Student: The target is a DUF3862 domain-containing protein from Paenibacillus.

Target sequence: MLITFAQYEKIEVGMSYDEVKEIVGGEGEALSEAENSVVYNYKGSGDLGANAVLAFHSGKLLTKAQSGLK

Starting minibinder sequence: SNYEIRNLVVGGRDVEVEIAREFLDAIDVYVNPGITGPEAEEKRQHVSQILSAAKRDPKNPPAAAFARALEQQIKKRAARRAAQ

Folding the sequences together gives this model.
Amino acid sequence: MLITFAQYEKIEVGMSYDEVKEIVGGEGEALSEAENSVVYNYKGSGDLGANAVLAFHSGKLLTKAQSGLK
Amino acid sequence: SNYEIRNLVVGGRDVEVEIAREFLDAIDVYVNPGITGPEAEEKRQHVSQILSAAKRDPKNPPAAAFARALEQQIKKRAARRAAQ
Repeated sequence: MLITFAQYEKIEVGMSYDEVKEIVGGEGEALSEAENSVVYNYKGSGDLGANAVLAFHSGKLLTKAQSGLK
Repeated sequence: SNYEIRNLVVGGRDVEVEIAREFLDAIDVYVNPGITGPEAEEKRQHVSQILSAAKRDPKNPPAAAFARALEQQIKKRAARRAAQ
């Protein structure tokens, strides 16, 4: 599922993954999973190879990062 | 604010990283071995797991920038405690 910059801006630290899925309209790709931590990647629209990385702990977003999103 | 924003250049790409205050607080636990207990150990595992995950994909600029930003926070906070 491709993420846009507008969708990325709506995502806030503290959100659940379910809330993020509602904003983007789909699942991310899990880059890493552990007992209470998951890191997701979303390919993005915009620059070639644009994407976002979202890290969750205990079901809450703690970090988000993006490059090239439009 | 409940977060900090970092802007980094990784592999020629501009990357924006936003880090929650709660995670920065977990990093404070991570760098201070005097804080003990199951909650502290969970926070240390969380920081360790996230840092490892970010470093496993060094060709993903947001992941690499995220790893770099976390390492900078770890070093900064460890140095601050050592100066006390």

Tutor: All structures here, and all verdicts on whether binding rises, falls or holds, are computed rather than measured.

Student: The first step makes two swaps in the binder, V15→F and N60→F. Is predicted binding preserved?

Tutor: No, it's reduced. The binder's loop residue N60 hydrogen-bonds to target N41 and N51, whereas F60 can only lean against L31 and N41. On the binder's second strand, F15 rests on target S67, which valine hardly reaches. Binder Q49 also loses its contacts with target A34 and S37. The lost hydrogen bonds may outweigh the added packing, but neither swap is tested alone. The starting design remains the parent, the best design so far.

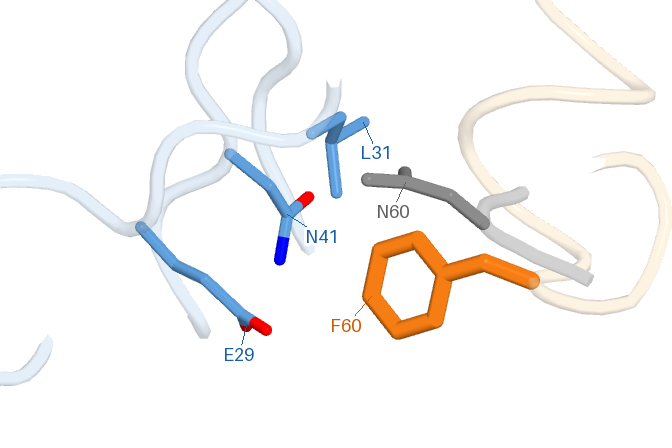
N60→F near target E29, L31 and N41, with the old binder laid onto the new pose, the old side chain gray, the new one orange and target residues blue. Dashes in these pictures mark polar contacts in a single prediction; the text counts only contacts that most of the models share.

Student: Which better describes the I19→E variant, a stronger predicted binder than the parent or a weaker one?

Tutor: A far weaker one. I19, on the second strand, only grazes target L62 and T63, yet with glutamate there the binder cannot be placed reliably on the target. Those slight contacts don't explain so large a loss. Possibly a charge disrupts the binder's own packing or the strand that pairs with the target.

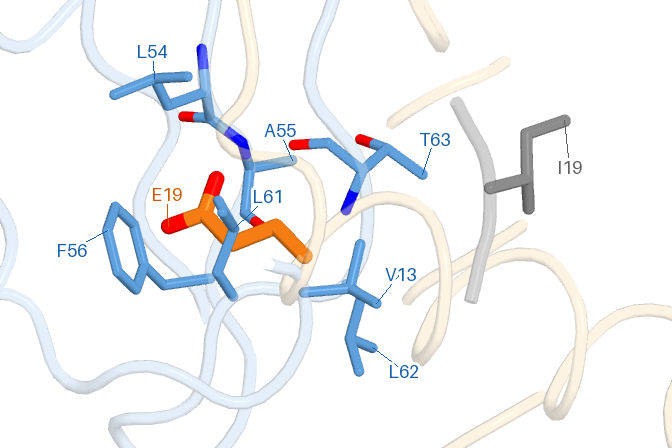
I19→E, with the variant laid onto the parent's pose, near target V13, L61, L62 and T63.

Student: How does E42→H affect the computed favourability of binding?

Tutor: It is essentially unaffected. E42, on the binder's second helix, sits at the fringe of target H57 and S58, and histidine just brushes H57. There seems to be little here to lose, and the parent stays.

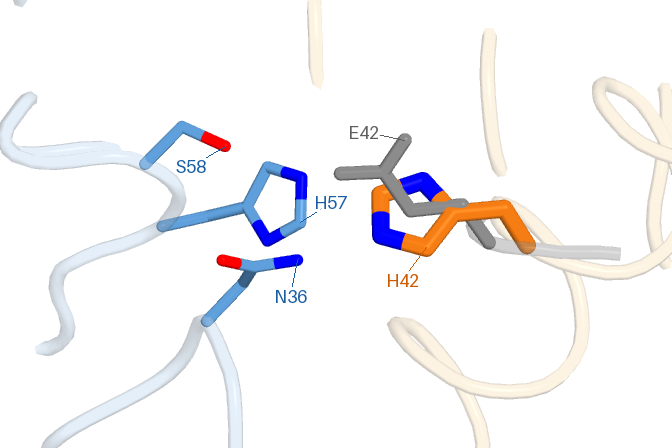
E42→H beside target N36, H57 and S58.

Student: Does D57→N strengthen or weaken the modelled complex?

Tutor: It strengthens it. In a binder loop, D57 scarcely meets target L31, while asparagine settles against it. The two side chains are nearly the same size, so the likely benefit is removing a charge next to a nonpolar leucine. This variant becomes the parent.

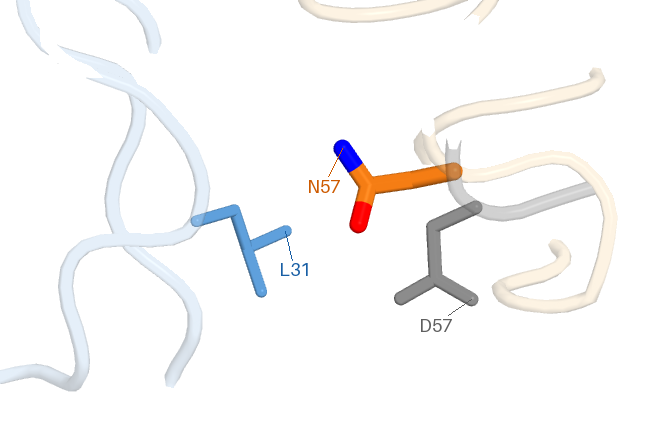
D57→N beside target L31.

Student: Compared with that parent, does the F23→D version have better predicted binding?

Tutor: No, it is on a par. F23, on the binder's first helix, lies against target L62 and T63, and aspartate keeps only T63. Binder E22 takes up contact with L62 and binder Q45 gains target A34 and N36, while some contacts with target V13 and G49 go. These shifts may cancel out. The swap isn't kept.

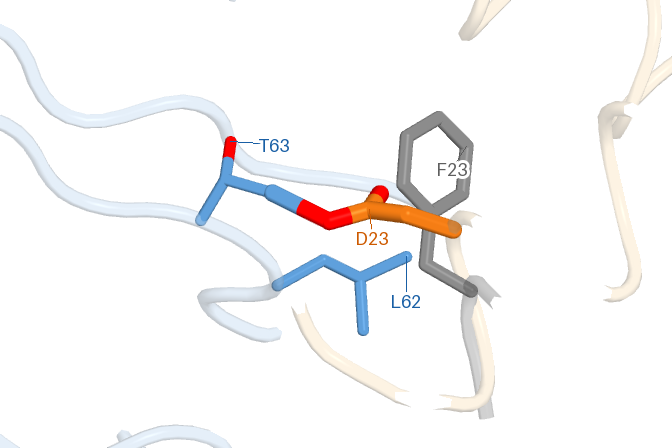
F23→D beside target L62 and T63.

Student: Say whether E16→D with N60→D raises predicted binding.

Tutor: It doesn't; it lowers it. Binder D16 keeps the backbone pairing with target Q66 and adds a hydrogen bond to it. Binder D60 still bonds to target N51 but loses N41. Asparagine's side chain can both donate and accept hydrogen bonds, while aspartate's only accepts. Both steps that replace N60 fare worse, which suggests its amide matters, although each includes a second swap.

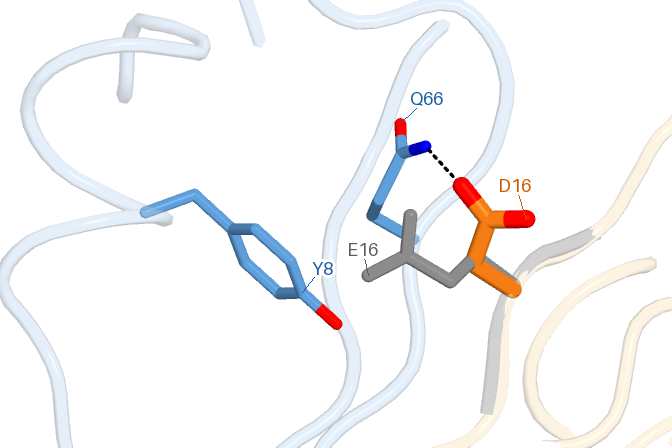
E16→D beside target Y8 and Q66.

Student: Is predicted binding preserved with E18→V and A53→L?

Tutor: Preserved and greatly improved. A53, on the binder's second helix, hardly reaches target S32 and V39. Leucine spreads across S32, E33, A34, S37 and V39, and its backbone hydrogen-bonds to S32. Binder V18 keeps the backbone pairing and packing with target K64 but gives up V13, and binder E16 gains a hydrogen bond to target Y8. Leucine plausibly fills unused space, and valine generally suits a strand, but the credit belongs to the pair. Both enter the parent.

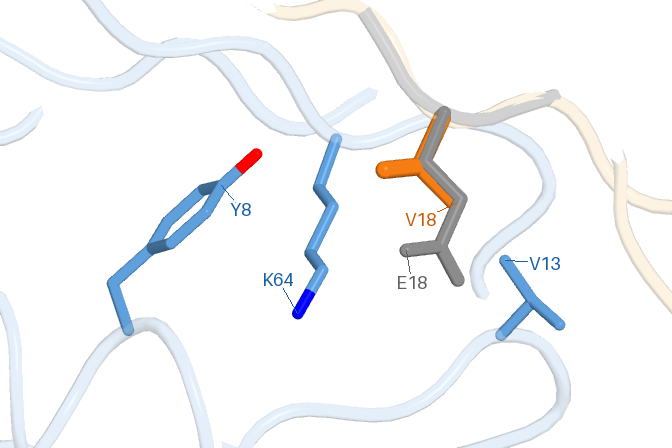
E18→V beside target Y8, V13 and K64.

Student: Is the R56→A variant expected to be a stronger or a weaker binder than this parent?

Tutor: Neither; it is predicted to bind equivalently. R56, late in the binder's second helix, rests on target S32, and alanine nearly loses touch with it. That contact appears dispensable, though the parent keeps its arginine.

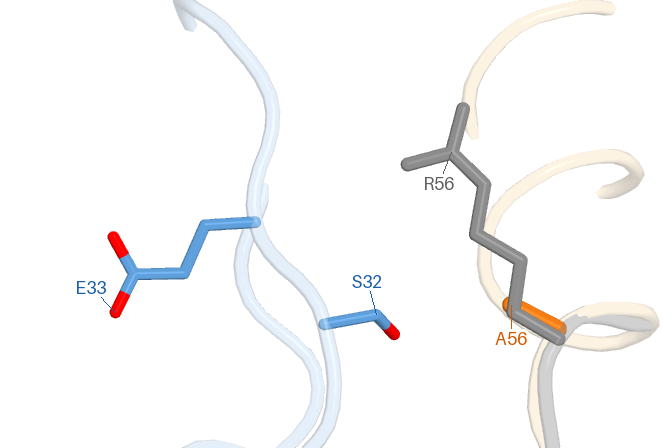
R56→A beside target S32 and E33.

Student: What do F23→L and H46→M together do to the computed favourability of binding?

Tutor: It goes up. Binder L23 sits against target L62 as phenylalanine does. On the second helix, the parent's H46 contacts target H57, while methionine reaches both H57 and L62. Hydrogen bonds also appear from binder E42 to target H57 and from binder Q45 to target N36, and binder I50 regains target A55. A flexible nonpolar chain alongside leucine may fit better around L62, though their shares can't be separated. Both swaps are carried forward.

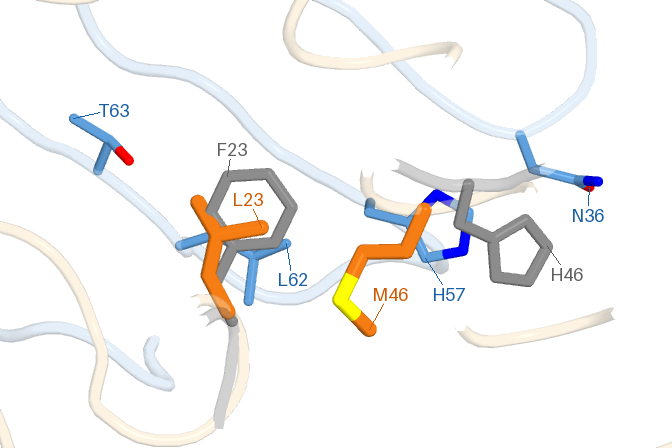
H46→M and F23→L among target N36, H57, L62 and T63.

Student: Does the P62→T version improve on the new parent's predicted binding?

Tutor: No, the two are level. P62, on the binder's third helix, nestles against target N51, V53, A65, Q66 and S67. Threonine keeps V53, A65 and Q66, loses S67 and hydrogen-bonds to N51. A polar bond seems to make up for some lost packing, and proline stays.

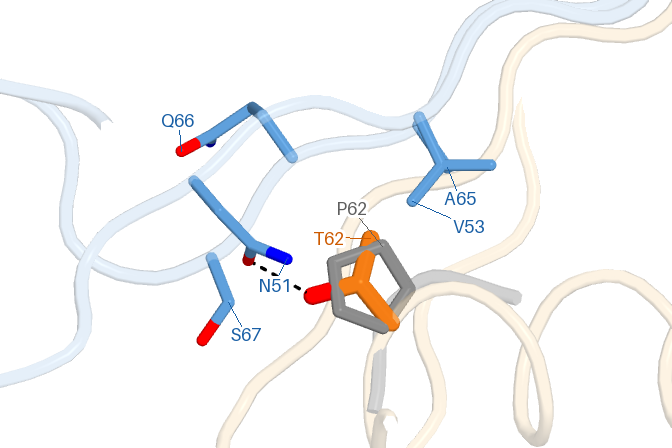
P62→T among target N51, V53, A65, Q66 and S67.

Student: Say whether P62→S with F66→S raises predicted binding.

Tutor: It doesn't; the prediction is flat. Binder S62 hydrogen-bonds to target N51 and still touches V53 and A65. Further along that helix, replacing F66 removes its packing against target A55 and T63, leaving a serine that just skims A65. Binder E22 gains target L62, but the contacts don't really explain why losing the ring costs so little. Neither swap is kept.

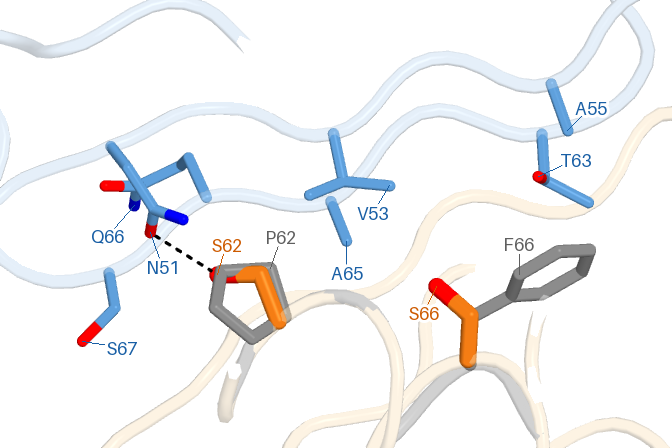
P62→S and F66→S near target N51, V53, A55, T63 and A65.

Student: Does modelled binding hold up with V17→W and A63→Y?

Tutor: No, it falls sharply. On the binder's second strand, W17 keeps valine's contact with target A65 and adds a hydrogen bond to T63. On the third helix, Y63 extends from target V53, which alanine already touches, to L31, V39 and S32. Meanwhile binder E42 and Q45 lose their hydrogen bonds to target H57 and N36. Two large rings in place of small side chains may crowd the interface, so added contacts need not mean a better fit. Either swap, or both, could be responsible.

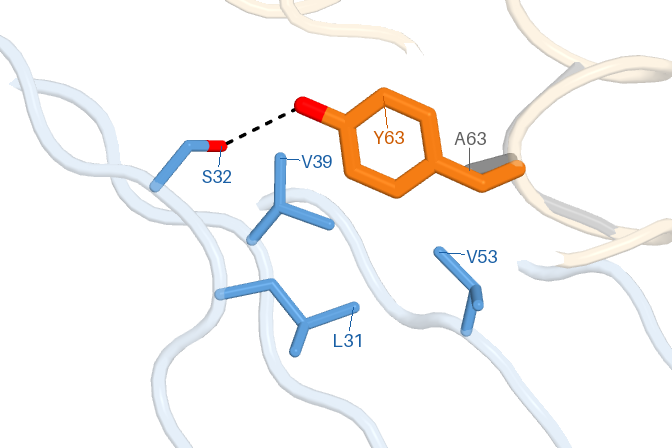
A63→Y among target L31, S32, V39 and V53.

Student: Is the D14→N variant a stronger or a weaker predicted binder than the parent?

Tutor: Neither; they come out alike. Both residues hydrogen-bond to target S67 through the binder's backbone, which presumably makes the side chain's charge unimportant. D14 stays.

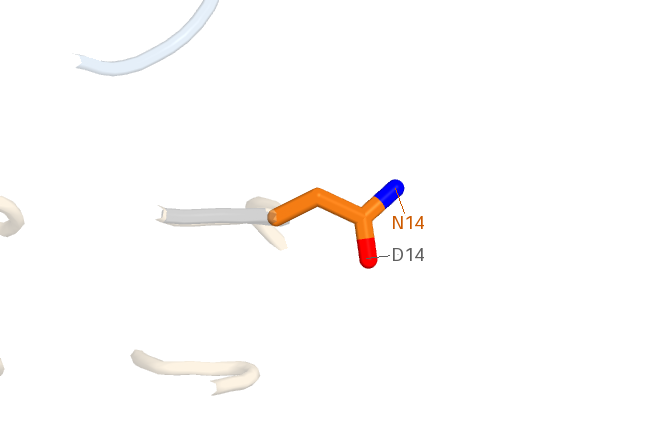
D14→N on the binder, with no target residue near enough to be drawn.

Student: How does the computed favourability of binding respond to V18→E with M46→S?

Tutor: It hardly moves. Binder E18 keeps the backbone pairing with target K64, adds a salt bridge to it and regains V13. Binder S46 still meets target H57 but loses methionine's contact with L62, and binder E16 loses its bond to target Y8. Gains at one site may offset losses at the other, or both effects may be small. The parent is unchanged.

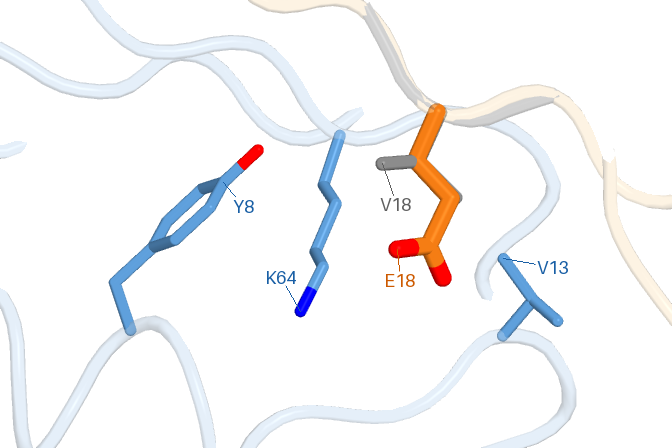
V18→E beside target Y8, V13 and K64.

Student: Do L23→Q and M46→T strengthen or weaken the modelled complex?

Tutor: They weaken it. Binder Q23 still lies against target L62, but it is polar where leucine is not. Binder T46 keeps target H57 and loses L62, and binder Q49 stops packing against target A34 and S37. Thinner nonpolar cover for L62 is a reasonable explanation. Earlier variants tolerate aspartate at 23 or serine at 46 in other settings, so neither position alone can be blamed.

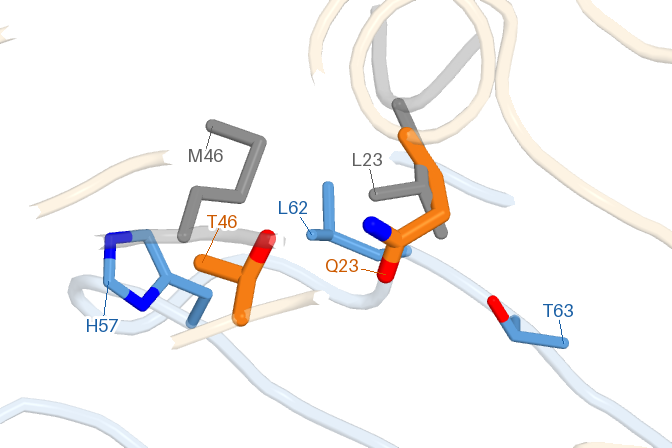
M46→T and L23→Q near target H57, L62 and T63.

Student: Against the parent, is predicted binding better with R13→F and E42→L?

Tutor: No, it is comparable. Binder R13 hydrogen-bonds to target S67, which phenylalanine merely brushes. Binder E42 bonds to target H57, while leucine finds no lasting contact. Such bonds may be worth little at the rim, where water competes for them. Neither swap is adopted.

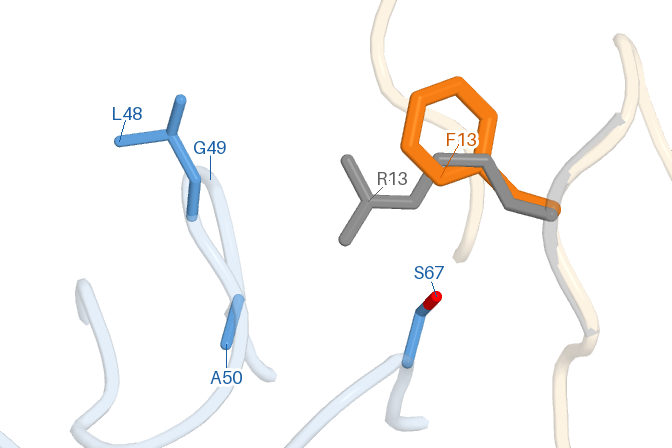
R13→F near target L48, G49, A50 and S67.

Student: Say whether E42→R raises predicted binding.

Tutor: It doesn't; it stays level. Arginine gives up glutamate's hydrogen bond to target H57 and only grazes that residue. Even reversing the charge makes little difference, which fits the tolerance of histidine and leucine here. E42 remains.

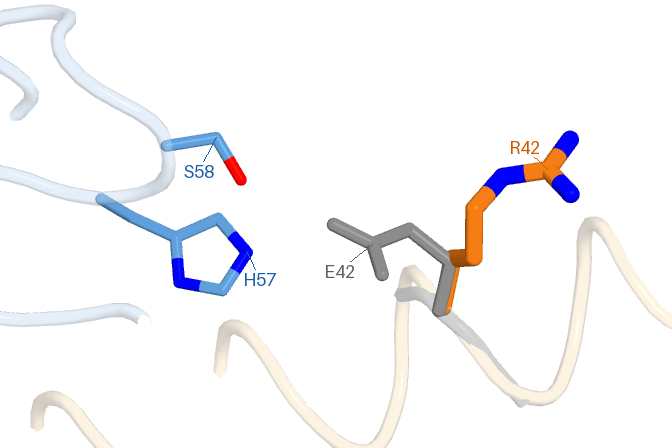
E42→R beside target H57 and S58.

Student: Is predicted binding preserved with D14→P and P62→T?

Tutor: Yes, essentially preserved. Binder P14 retains the backbone hydrogen bond to target S67, again suggesting that the side chain matters little. Binder T62 once more trades some of proline's packing for a hydrogen bond to target N51. The parent stands.

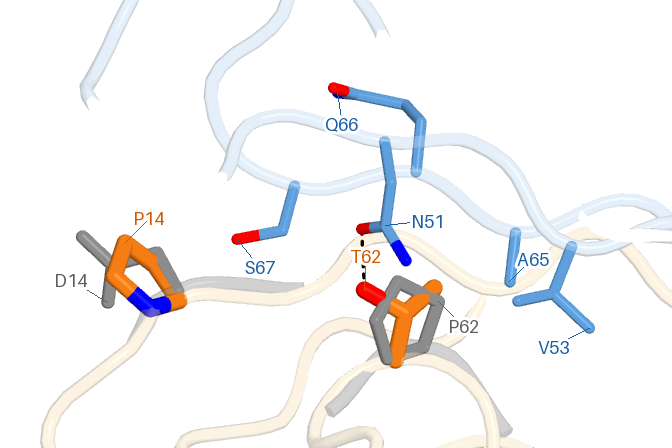
P62→T and D14→P, with target N51, V53, A65, Q66 and S67.

Student: Which design comes out best overall?

Tutor: The one carrying E18→V, F23→L, H46→M, A53→L and D57→N. It is predicted to bind far better than the start, and its interface is modelled with confidence.

Final sequence: SNYEIRNLVVGGRDVEVVIARELLDAIDVYVNPGITGPEAEEKRQMVSQILSLAKRNPKNPPAAAFARALEQQIKKRAARRAAQ

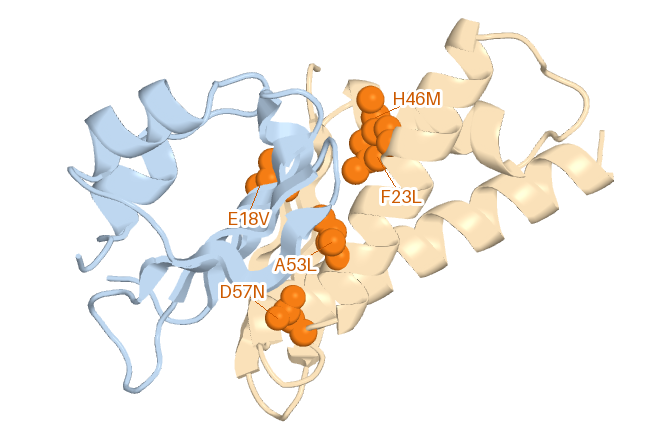
The whole final complex, with the target pale blue, the binder pale orange and the side chains that differ from the start as orange spheres.

Student: So what does this target want from a binder?

Tutor: The predictions favor a binder strand whose backbone, at positions 16, 18 and 20, pairs with target Q66, K64 and L62, with isoleucine retained at 19. Alongside it, they favor nonpolar helix side chains: leucine at 53 over the target patch from S32 to V39, and leucine at 23 with methionine at 46 around target L62. Those preferences come from paired swaps, with L53 arriving together with V18. In the binder's loop they favor neutral amides, N57 against target L31 and probably N60 bonding to target N41 and N51.

Binder positions 13, 14, 42, 56, 62 and 66 tolerate the replacements tried, though only small side chains are tested at 62. The predictions disfavor glutamate at 19, aspartate at 57, large aromatics at 17 and 63 together, glutamine at 23 combined with threonine at 46, and both pairs of swaps that remove the amide at 60.